# Computed sequence variation in a two-helix minibinder against ComFB

## The target surface and the starting design

The target was ComFB, a competence protein from Arcobacteraceae; the chain modelled may be one domain of it.

Target sequence: MNVIEQLEKLLKTEVLIQVNEEIKVIEKFLLKQKDSEDLKVELDYMLDVKKYYEQVLLHIDKKILSEEDAVKILQDLEDMRDDEDDI

The binder was a minibinder of 72 residues, whose two helices both lay on the target.

Starting binder sequence: SSSSSSSRSELEQLIIEILEKYPRLTRLLRRLEAAAEEEEDSEDSEEKIELLRRLARFYYRQYRFFSRQFNQ

Co-folded model of the target and the binder:
């Protein structure tokens, strides 16, 4: 599996799943504290993070993401996963 | 290279916006944690605090990822 395919798989099966789970946590808090401006800002941030990962997938689909950029993104995502295991 | 520069520029702009928001997020999480600690309903307060700390750890992990993308 080439780097582009590996990156797409990691984003779809792990990274976006984790982002969506954290969005659900924030949405759960908002149901209990509907007027919290702080939580709305937190949600907006997570939607921006989600947007980044979705844009990477879109750039892969449009074939405009270079292999060089894909290697860097994939490496940094793998480093992010490894950081969690060491904490 | 020139075709990929448009793709990279778009992704970099998103990274910059995300990184600029991180300091505010940490302040907001601390405020939310403090509010949860002052709640007298003890059943919910510890669960809320743990979930807020989970969010803080997740934000920090994302911050490190985006910092690596931006700086290197």
């Amino acid at each position: 599996m080439n780097v582009i395919e590996q990156l797409e798989k990691l984003l779809k099966t792990e990274v976006l799943i984790q982002v969506n789970e954290e969005i659900k946590v924030i949405e759960k808090f908002l149901l209990k504290q509907k007027d919290s401006e702080d939580l709305k800002v937190e949600l907006d941030y997570m939607l921006d993070v989600k947007k980044y990962y979705e844009q990477v997938l879109l750039h892969i689909d449009k074939k405009i993401l270079s292999e060089e950029d894909a290697v860097k993104i994939l490496q940094d995502l793998e480093d992010m996963r490894d950081d969690e295991d060491d904490i | 290279s020139s075709s990929s520069s448009s793709s990279r520029s778009e992704l970099e702009q998103l990274i910059i916006e995300i990184l600029e928001k991180y300091p505010r997020l940490t302040r907001l999480l601390r405020r939310l944690e403090a509010a949860a600690e002052e709640e007298e309903d003890s059943e919910d307060s510890e669960e809320k605090i743990e979930l807020l700390r989970r969010l803080a750890r997740f934000y920090y992990r994302q911050y490190r990822f985006f910092s690596r993308q931006f700086n290197q």

Every structure and every outcome below was computed; none has been tested at the bench.

The surface covered by the binder was mostly helical, and it mixed two characters. Nonpolar and aromatic target residues, among them Val25, Phe29, Val41, Tyr45, Met46, Val49, Tyr52, Leu77 and Met80, offered a greasy floor. Around and between them stood many acidic ones, including Glu22, Asp38, Glu42, Asp44, Asp48, Asp76, Asp83 and Glu84. In the starting design, binder helix 1 met this surface with Leu11, Leu14, Ile15, Ile18 and Leu25, and helix 2 with Leu55, Phe58, Tyr59, Phe65 and Phe66. Binder arginines and lysines faced much of the acid. Each variant below was compared with the running best, which at first was the starting design.

## p.Leu14Tyr, p.Arg24Tyr, p.Leu32Tyr and p.Leu52Ile

Three of these swaps fell in helix 1 and one, p.Leu52Ile, in helix 2. Leu14 had lain against target Lys51, Tyr52 and Gln55, Arg24 against Val41, Leu32 against Asp38 and Leu39, and Leu52 against Phe29. In the quadruple mutant, target binding was predicted to be greatly diminished, and the starting design was retained. Tyr14 kept Lys51 and Gln55 but lost Tyr52, while the new residues at 24, 32 and 52 had no steady target contact. The lost packing probably contributed, though the swaps cannot be separated.

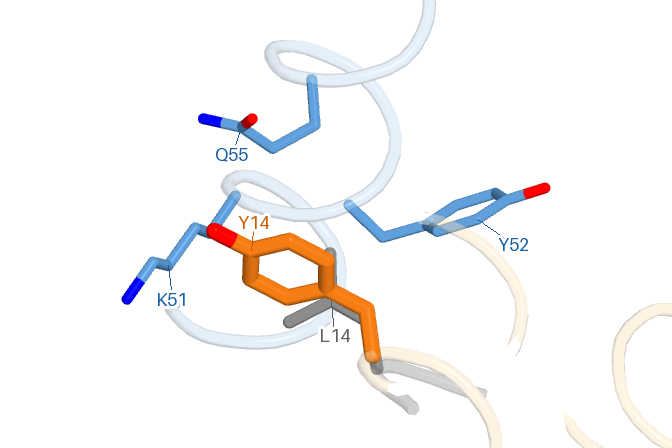
Close-up of p.Leu14Tyr with target Lys51, Tyr52 and Gln55; the old side chain is gray, the new one orange and the target's residues blue. In every panel, a dashed line is a polar contact in that particular model; the text counts only contacts that most of the models share.

## p.Leu29Ile and p.Gln72Arg

Leu29, in helix 1, had rested on target Glu42. Gln72, at the binder's C-terminal end, made only slight contact with target Lys72. Modeling suggested that, upon these two swaps, the binder retained its affinity for the target, and neither was carried forward. Ile29 only grazed Glu42. Arg72 lay along Lys72, hydrogen-bonded to Gln75 and formed a salt bridge with Asp76. These added contacts at the edge may have been offset by small losses elsewhere, such as that between binder Lys21 and target Tyr45.

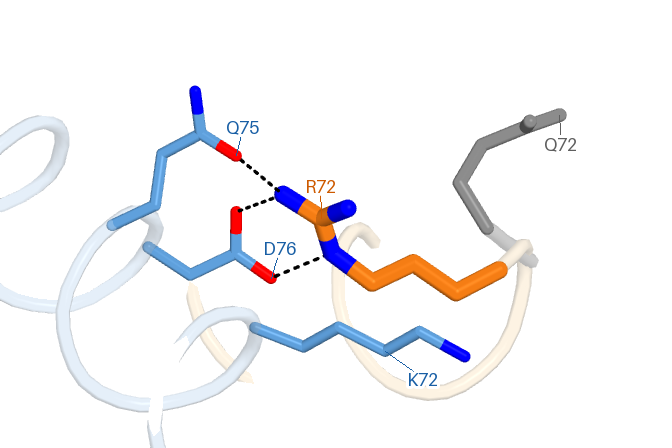
Close-up of p.Gln72Arg with target Lys72, Gln75 and Asp76.

## p.Arg8Val, p.Ile18Val, p.Arg54Tyr and p.Gln69His

Arg8 had formed salt bridges with target Glu68 and Asp69, and Arg54 one with Glu22. Ile18 had been seated against Tyr45, Asp48 and Val49. Gln69 had hydrogen-bonded to Tyr52, Asp76 and the backbone of Lys72, and touched Ile73. Here the four swaps were examined together, and binding to the target was predicted to be diminished by them; the running best did not change. Val18 kept its neighbors, and His69 kept its hydrogen bonds to Tyr52 and Asp76. Val8 touched nothing steadily, and Tyr54 replaced the salt bridge to Glu22 with a hydrogen bond. The loss of positive charge facing target acids is a likely reason.

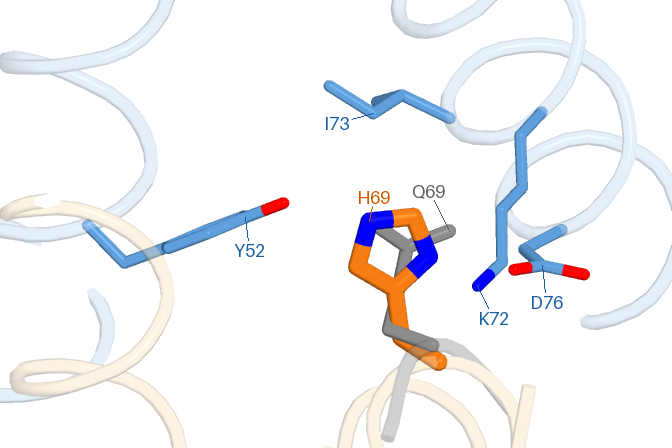
Close-up of p.Gln69His with target Tyr52, Lys72, Ile73 and Asp76.

## p.Leu28Lys and p.Phe65His

Leu28, in helix 1, had lain against target Asp38 and Val41. Phe65, in helix 2, had filled a pocket formed by Tyr52, Tyr53, Asp76, Leu77 and Met80. Binding with this pair of swaps was predicted to worsen greatly, and both were dropped. Lys28 hardly reached its old neighbors, and His65 lost Tyr52 and Met80. Histidine is smaller and more polar than phenylalanine, which probably suited this largely nonpolar pocket poorly, but the share owed to Lys28 is unknown.

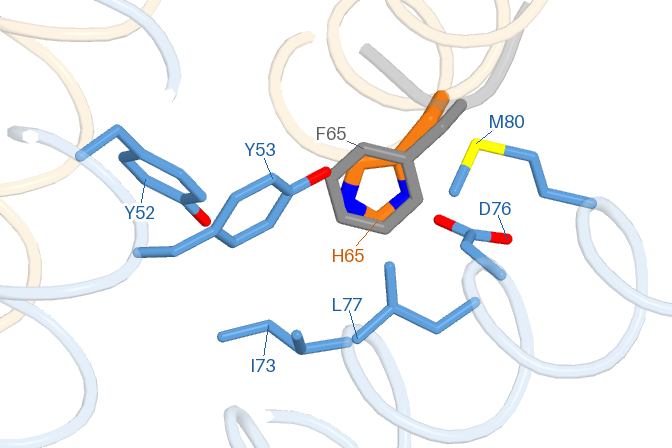
Close-up of p.Phe65His with target Tyr52, Tyr53, Ile73, Asp76, Leu77 and Met80.

## p.Arg8Glu, p.Ile18Trp, p.Leu32Tyr and p.Arg64Gln

Arg8 had paired with target Glu68 and Asp69, and Arg64 with Asp83. Ile18 had covered Tyr45, Asp48 and Val49, and Leu32 had met Asp38 and Leu39. Should the binder carry these four swaps, its affinity for the target would be expected to fall, so the starting design still stood. Trp18 stayed on Asp48 and Val49 and hydrogen-bonded to the backbone of Tyr45, while Tyr32 kept its neighbors and gained a hydrogen bond to Gln33. Gln64, however, had no steady contact, and Glu8 sat close to Asp69. Repulsion between those like charges may have outweighed the gains.

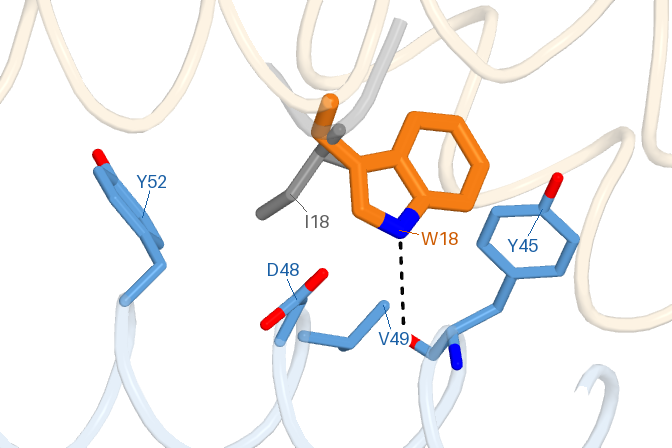
Close-up of p.Ile18Trp with target Tyr45, Asp48, Val49 and Tyr52.

## p.Leu29Met and p.Gln69Ile

Leu29 had touched target Glu42. Gln69, near the end of helix 2, had held Tyr52, Asp76 and the backbone of Lys72 through hydrogen bonds, with Ile73 alongside. The double variant's engagement with the target likely faded, by a large margin in the model, and the running best was kept. Met29 found no steady partner, and Ile69 only brushed Tyr52 and Asp76. An isoleucine side chain cannot hydrogen-bond, so the lost polar contacts at 69 are a probable cause.

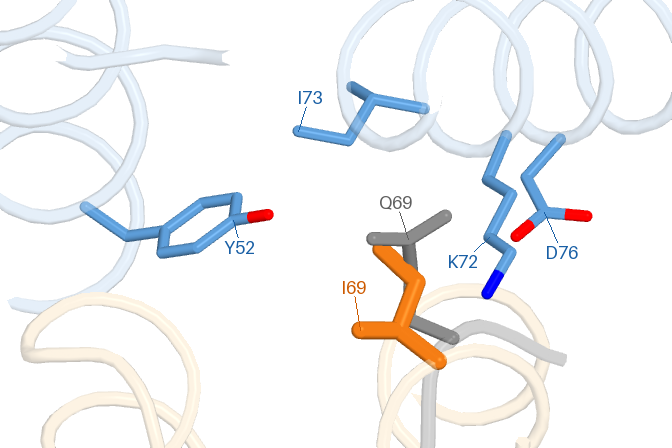
Close-up of p.Gln69Ile with target Tyr52, Lys72, Ile73 and Asp76.

## p.Leu11Val and p.Glu47Asp

Leu11, in helix 1, had nestled among target Tyr52, Gln55, Val56 and His59. Glu47, early in helix 2, had formed a salt bridge with Lys28. In this double mutant, target binding was predicted to be diminished, and neither swap was adopted. Val11 kept only Tyr52, and Asp47 lost its partner. Both new side chains are shorter than the old ones, which may explain the reduced reach; which swap mattered more cannot be told.

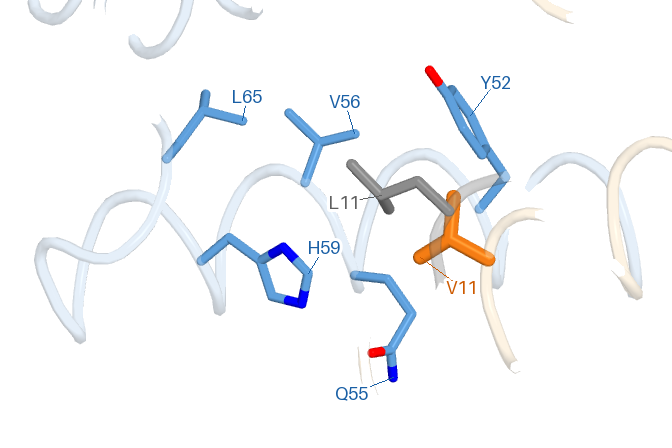
Close-up of p.Leu11Val with target Tyr52, Gln55, Val56, His59 and Leu65.

## p.Leu29Asn and p.Arg61Lys

Leu29 had rested on target Glu42. Arg61, in helix 2, had lain against Met80 and Glu84 and formed a salt bridge with the latter. Modeling suggested that, upon these two swaps, the binder gained affinity for the target, and both were carried forward in a new running best. Asn29 stayed beside Glu42, to which its backbone now hydrogen-bonded. Lys61 kept Met80 but gave up Glu84. A polar side chain probably suits a position beside an acid better than leucine does, although the contribution of Lys61 was not isolated.

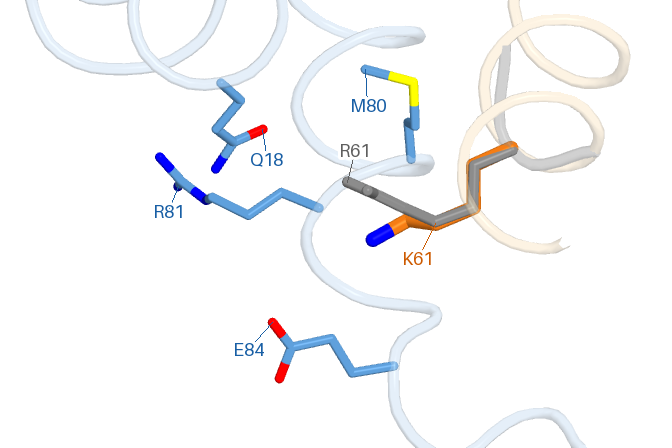
Close-up of p.Arg61Lys with target Gln18, Met80, Arg81 and Glu84.

## p.Leu28Ala, p.Lys48Met, p.Leu51Ala and p.Gln62Leu

Leu28 had covered target Asp38 and Val41, Lys48 had lain along Phe29, and Leu51 had touched Val25 and Phe29. Gln62, in the middle of helix 2, had rested on Val49 and hydrogen-bonded to Tyr53. Here the four swaps were examined together, and binding to the target was predicted to be enhanced by them; all four joined the running best. Ala28 and Met48 kept their neighbors, and Ala51 kept Phe29. Leu62 lost the hydrogen bond but met Met46, Val49 and Met80, a nonpolar match that may have helped. No single swap can be given the credit.

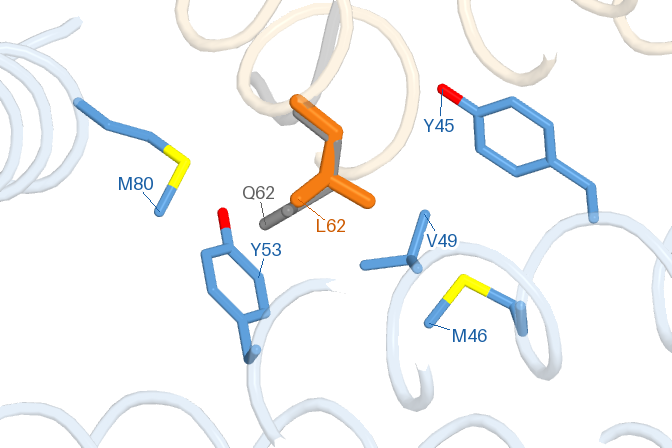
Close-up of p.Gln62Leu with target Tyr45, Met46, Val49, Tyr53 and Met80.

## p.Leu14Glu, p.Ile15Phe, p.Ile18Arg and p.Met48Tyr

Leu14 had sat on target Lys51, Tyr52 and Gln55, Ile15 on Tyr52, Ile18 on Tyr45, Asp48 and Val49, and Met48 on Phe29. Binding with these four swaps was predicted to worsen greatly, and the running best was unchanged. The model did not place this variant reliably on the target, so its new contacts cannot be read. Putting charged groups at two nonpolar positions of helix 1 is a plausible cause.

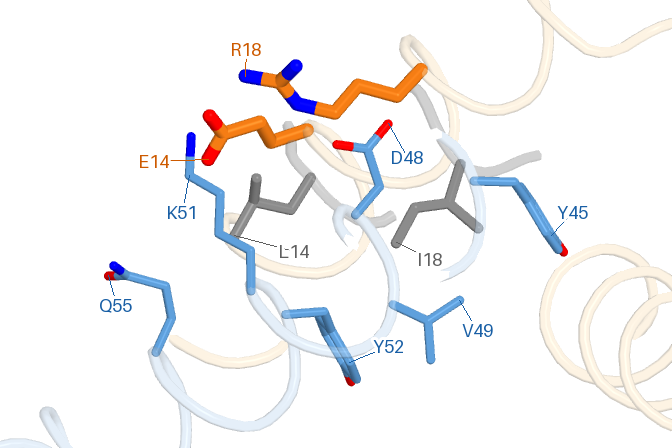
Close-up of p.Ile18Arg and p.Leu14Glu with target Tyr45, Asp48, Val49, Lys51, Tyr52 and Gln55.

## p.Ser7Leu, p.Leu11Asn, p.Asp44Trp and p.Phe58Tyr

Ser7 had touched target Ile64, and Leu11 had met Tyr52, Gln55, Val56 and His59. The binder's own Asp44 was only loosely near target Lys32, and Phe58 had lain on Gln18, Glu22 and Met46. Should the binder carry these four swaps, its affinity for the target would be expected to hold steady; they were not carried forward. Leu7 added His59, and Trp44 covered Phe29, Lys32 and Gln33. Asn11 lost Val56 and His59 but hydrogen-bonded to Gln55, while Tyr58 kept its neighbors. The gains and losses may simply have balanced.

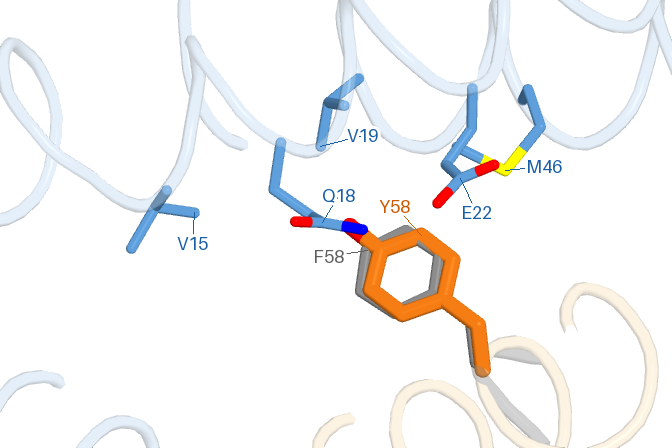
Close-up of p.Phe58Tyr with target Val15, Gln18, Val19, Glu22 and Met46.

## p.Tyr59Pro and p.Tyr63Arg

Tyr59, in helix 2, had hydrogen-bonded to target Glu42 and lain against Glu42, Tyr45 and Met46. Tyr63 had only skimmed Tyr45. The double variant's engagement with the target likely faded, with a large predicted loss, and the running best remained in place. No dependable arrangement of the complex emerged from which to read contacts. Proline tends to break helices, so p.Tyr59Pro may have disturbed helix 2 itself.

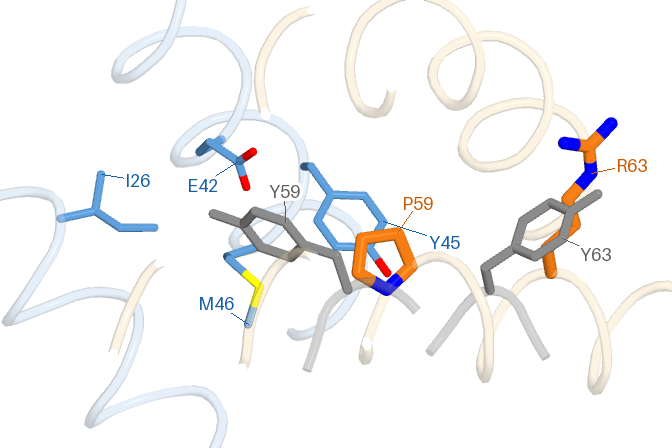
Close-up of p.Tyr59Pro and p.Tyr63Arg with target Ile26, Glu42, Tyr45 and Met46.

## p.Glu10Asp, p.Lys61Gln, p.Leu62Ile and p.Gln72Val

Glu10 had hydrogen-bonded to target His59. Lys61 had lain on Met80 and Asp83 and hydrogen-bonded to the backbone of Asp83. Leu62 had covered Met46, Val49 and Met80, and Gln72 had touched Lys72. In this quadruple mutant, target binding was predicted to be diminished, and none of the swaps was kept. Asp10 and Val72 had no steady contact, and Gln61 touched only Glu84. Ile62 exchanged Met80 for Tyr45. The lost polar contacts at 10 and 61 probably contributed.

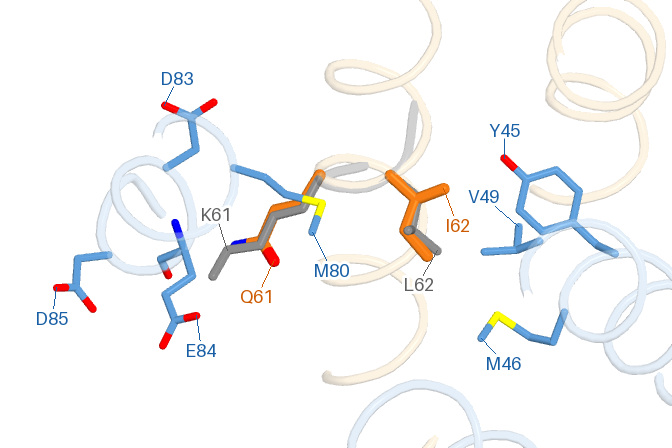
Close-up of p.Leu62Ile and p.Lys61Gln with target Tyr45, Met46, Val49, Met80, Asp83, Glu84 and Asp85.

## p.Ala51Leu and p.Phe65Met

Ala51 had touched target Phe29, and Phe65 had occupied its pocket of Tyr52, Tyr53, Asp76, Leu77 and Met80. Modeling suggested that, upon these two swaps, the binder lost much of its affinity for the target, and the running best stood. Leu51 regained Val25 beside Phe29, whereas Met65 retained only Asp76. Without an aromatic ring, methionine probably filled the pocket less well.

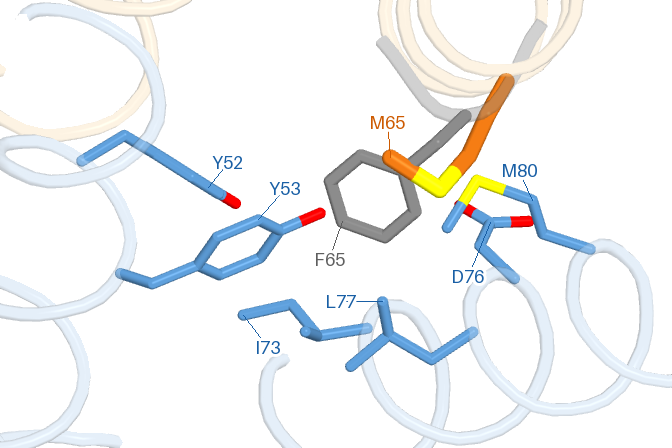
Close-up of p.Phe65Met with target Tyr52, Tyr53, Ile73, Asp76, Leu77 and Met80.

## p.Ile15Lys, p.Ala28Leu, p.Phe58Leu and p.Gln69Glu

Ile15 had lain on target Tyr52, Ala28 on Asp38 and Val41, and Phe58 on Gln18, Glu22 and Met46. Gln69 had hydrogen-bonded to Tyr52 and Asp76 and touched Ile73. Here the four swaps were examined together, and binding to the target was predicted to be greatly diminished by them; all were set aside. Lys15 kept Tyr52, but Leu28 moved to Glu42, Leu58 kept only Glu22, and Glu69 merely grazed Lys72. A negative charge at 69 was probably unwelcome near Asp76.

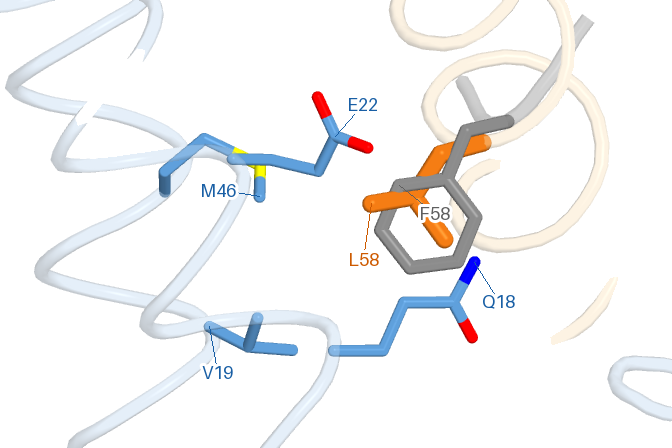
Close-up of p.Phe58Leu with target Gln18, Val19, Glu22 and Met46.

## p.Ser7Gly, p.Arg24Met, p.Leu55Phe and p.Gln72Ile

Ser7 had touched target Ile64, Arg24 had lain on Val41, Leu55 on Glu22 and Ile26, and Gln72 on Lys72. Binding with these four swaps was predicted to worsen greatly, and the running best was again retained. The modelled placement was too uncertain to show what the new residues touched, so the contacts offer no explanation.

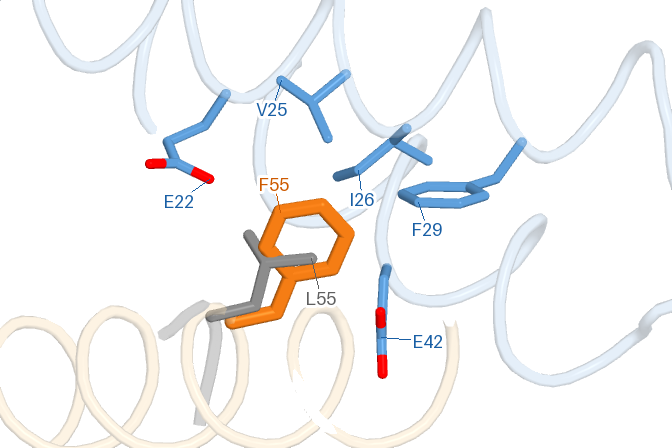
Close-up of p.Leu55Phe with target Glu22, Val25, Ile26, Phe29 and Glu42.

## p.Ser7Ala and p.Tyr63His

Ser7 had rested on target Ile64, and Tyr63 had made only passing contact with Tyr45. Should the binder carry both swaps, its affinity for the target would be expected to hold steady, and the running best was left as it was. Ala7 still met Ile64, and His63 touched Tyr45 as lightly as before. Neither position appears to contribute much through its side chain.

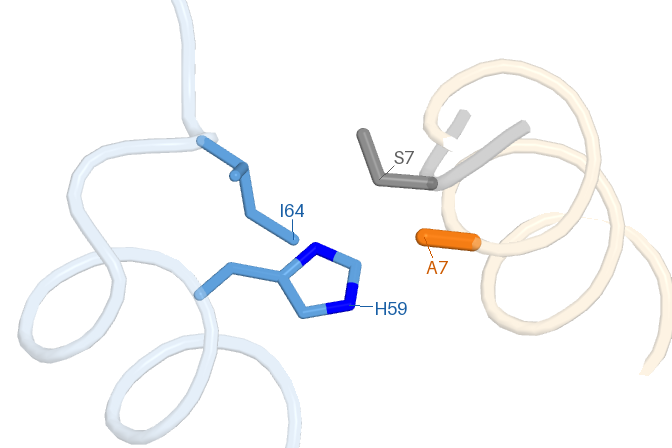
Close-up of p.Ser7Ala with target His59 and Ile64.

## p.Glu10Gln, p.Leu52Phe, p.Phe58Tyr and p.Leu62Ala

Glu10 had hydrogen-bonded to target His59, and Leu52 had scarcely met Glu42. Phe58 had lain on Gln18, Glu22 and Met46, and Leu62 on Met46, Val49 and Met80. The quadruple variant's engagement with the target likely faded, again by a large predicted margin, and none of its swaps was adopted. The model gave no trustworthy position for the binder, so contacts could not be compared. Alanine's small size at 62 may have cost nonpolar packing, but this remains unproven.

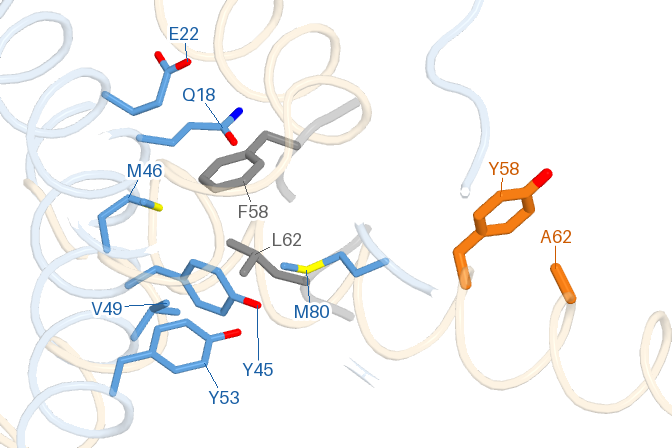
Close-up of p.Phe58Tyr and p.Leu62Ala, with the variant laid onto the earlier design's pose, and target Gln18, Glu22, Tyr45, Met46, Val49, Tyr53 and Met80.

## The overall best design

The best design overall was the starting sequence carrying p.Leu28Ala, p.Leu29Asn, p.Lys48Met, p.Leu51Ala, p.Arg61Lys and p.Gln62Leu. It was predicted to bind better than the start.

Final binder sequence: SSSSSSSRSELEQLIIEILEKYPRLTRANRRLEAAAEEEEDSEDSEEMIEALRRLARFYYKLYRFFSRQFNQ

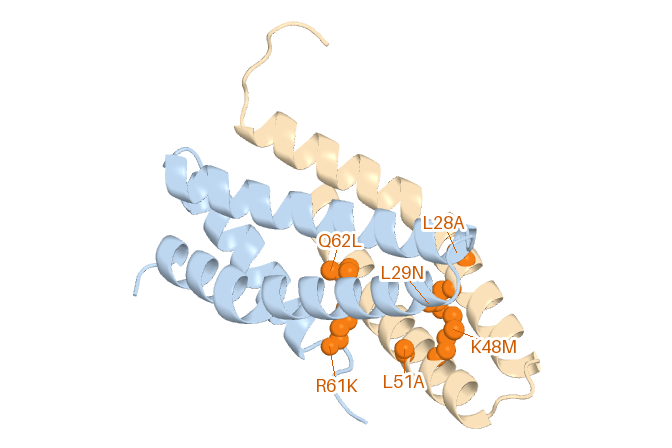
The whole final complex, with the target pale blue, the binder pale orange, and the side chains that differ from the start shown as orange spheres.

## What this target wants from a binder

The predictions favor a nonpolar face on both helices. In helix 1 it is carried by Leu11, Leu14, Ile15, Ile18, Leu25 and Leu32, and in helix 2 by Leu55, Phe58, Leu62, Phe65 and Phe66. Phe65 looks the most demanding: histidine and methionine each lost much of its pocket in strongly weakened variants, though each had a companion swap. Leucine at 62 accompanied a predicted gain, while variants with isoleucine or alanine there fared worse, always in company. Bulk is not needed everywhere, since alanine at 28 and 51 was compatible with the best design.

Polar groups matter where the target offers partners. Gln69 is best left as glutamine, because variants with histidine, isoleucine or glutamate all fared worse, and Asn29 appears well suited to its place beside target Glu42. Positive side chains at 21, 31, 54, 64 and 68 answer the target's acids, while Glu47 answers its Lys28.

The predictions advise against negative charge at 8 or 69, charged residues at 14 and 18, and proline at 59, with the caution that none of these was tried alone. Positions 7 and 63 seem more forgiving: alanine at 7 and histidine at 63 were tolerated together.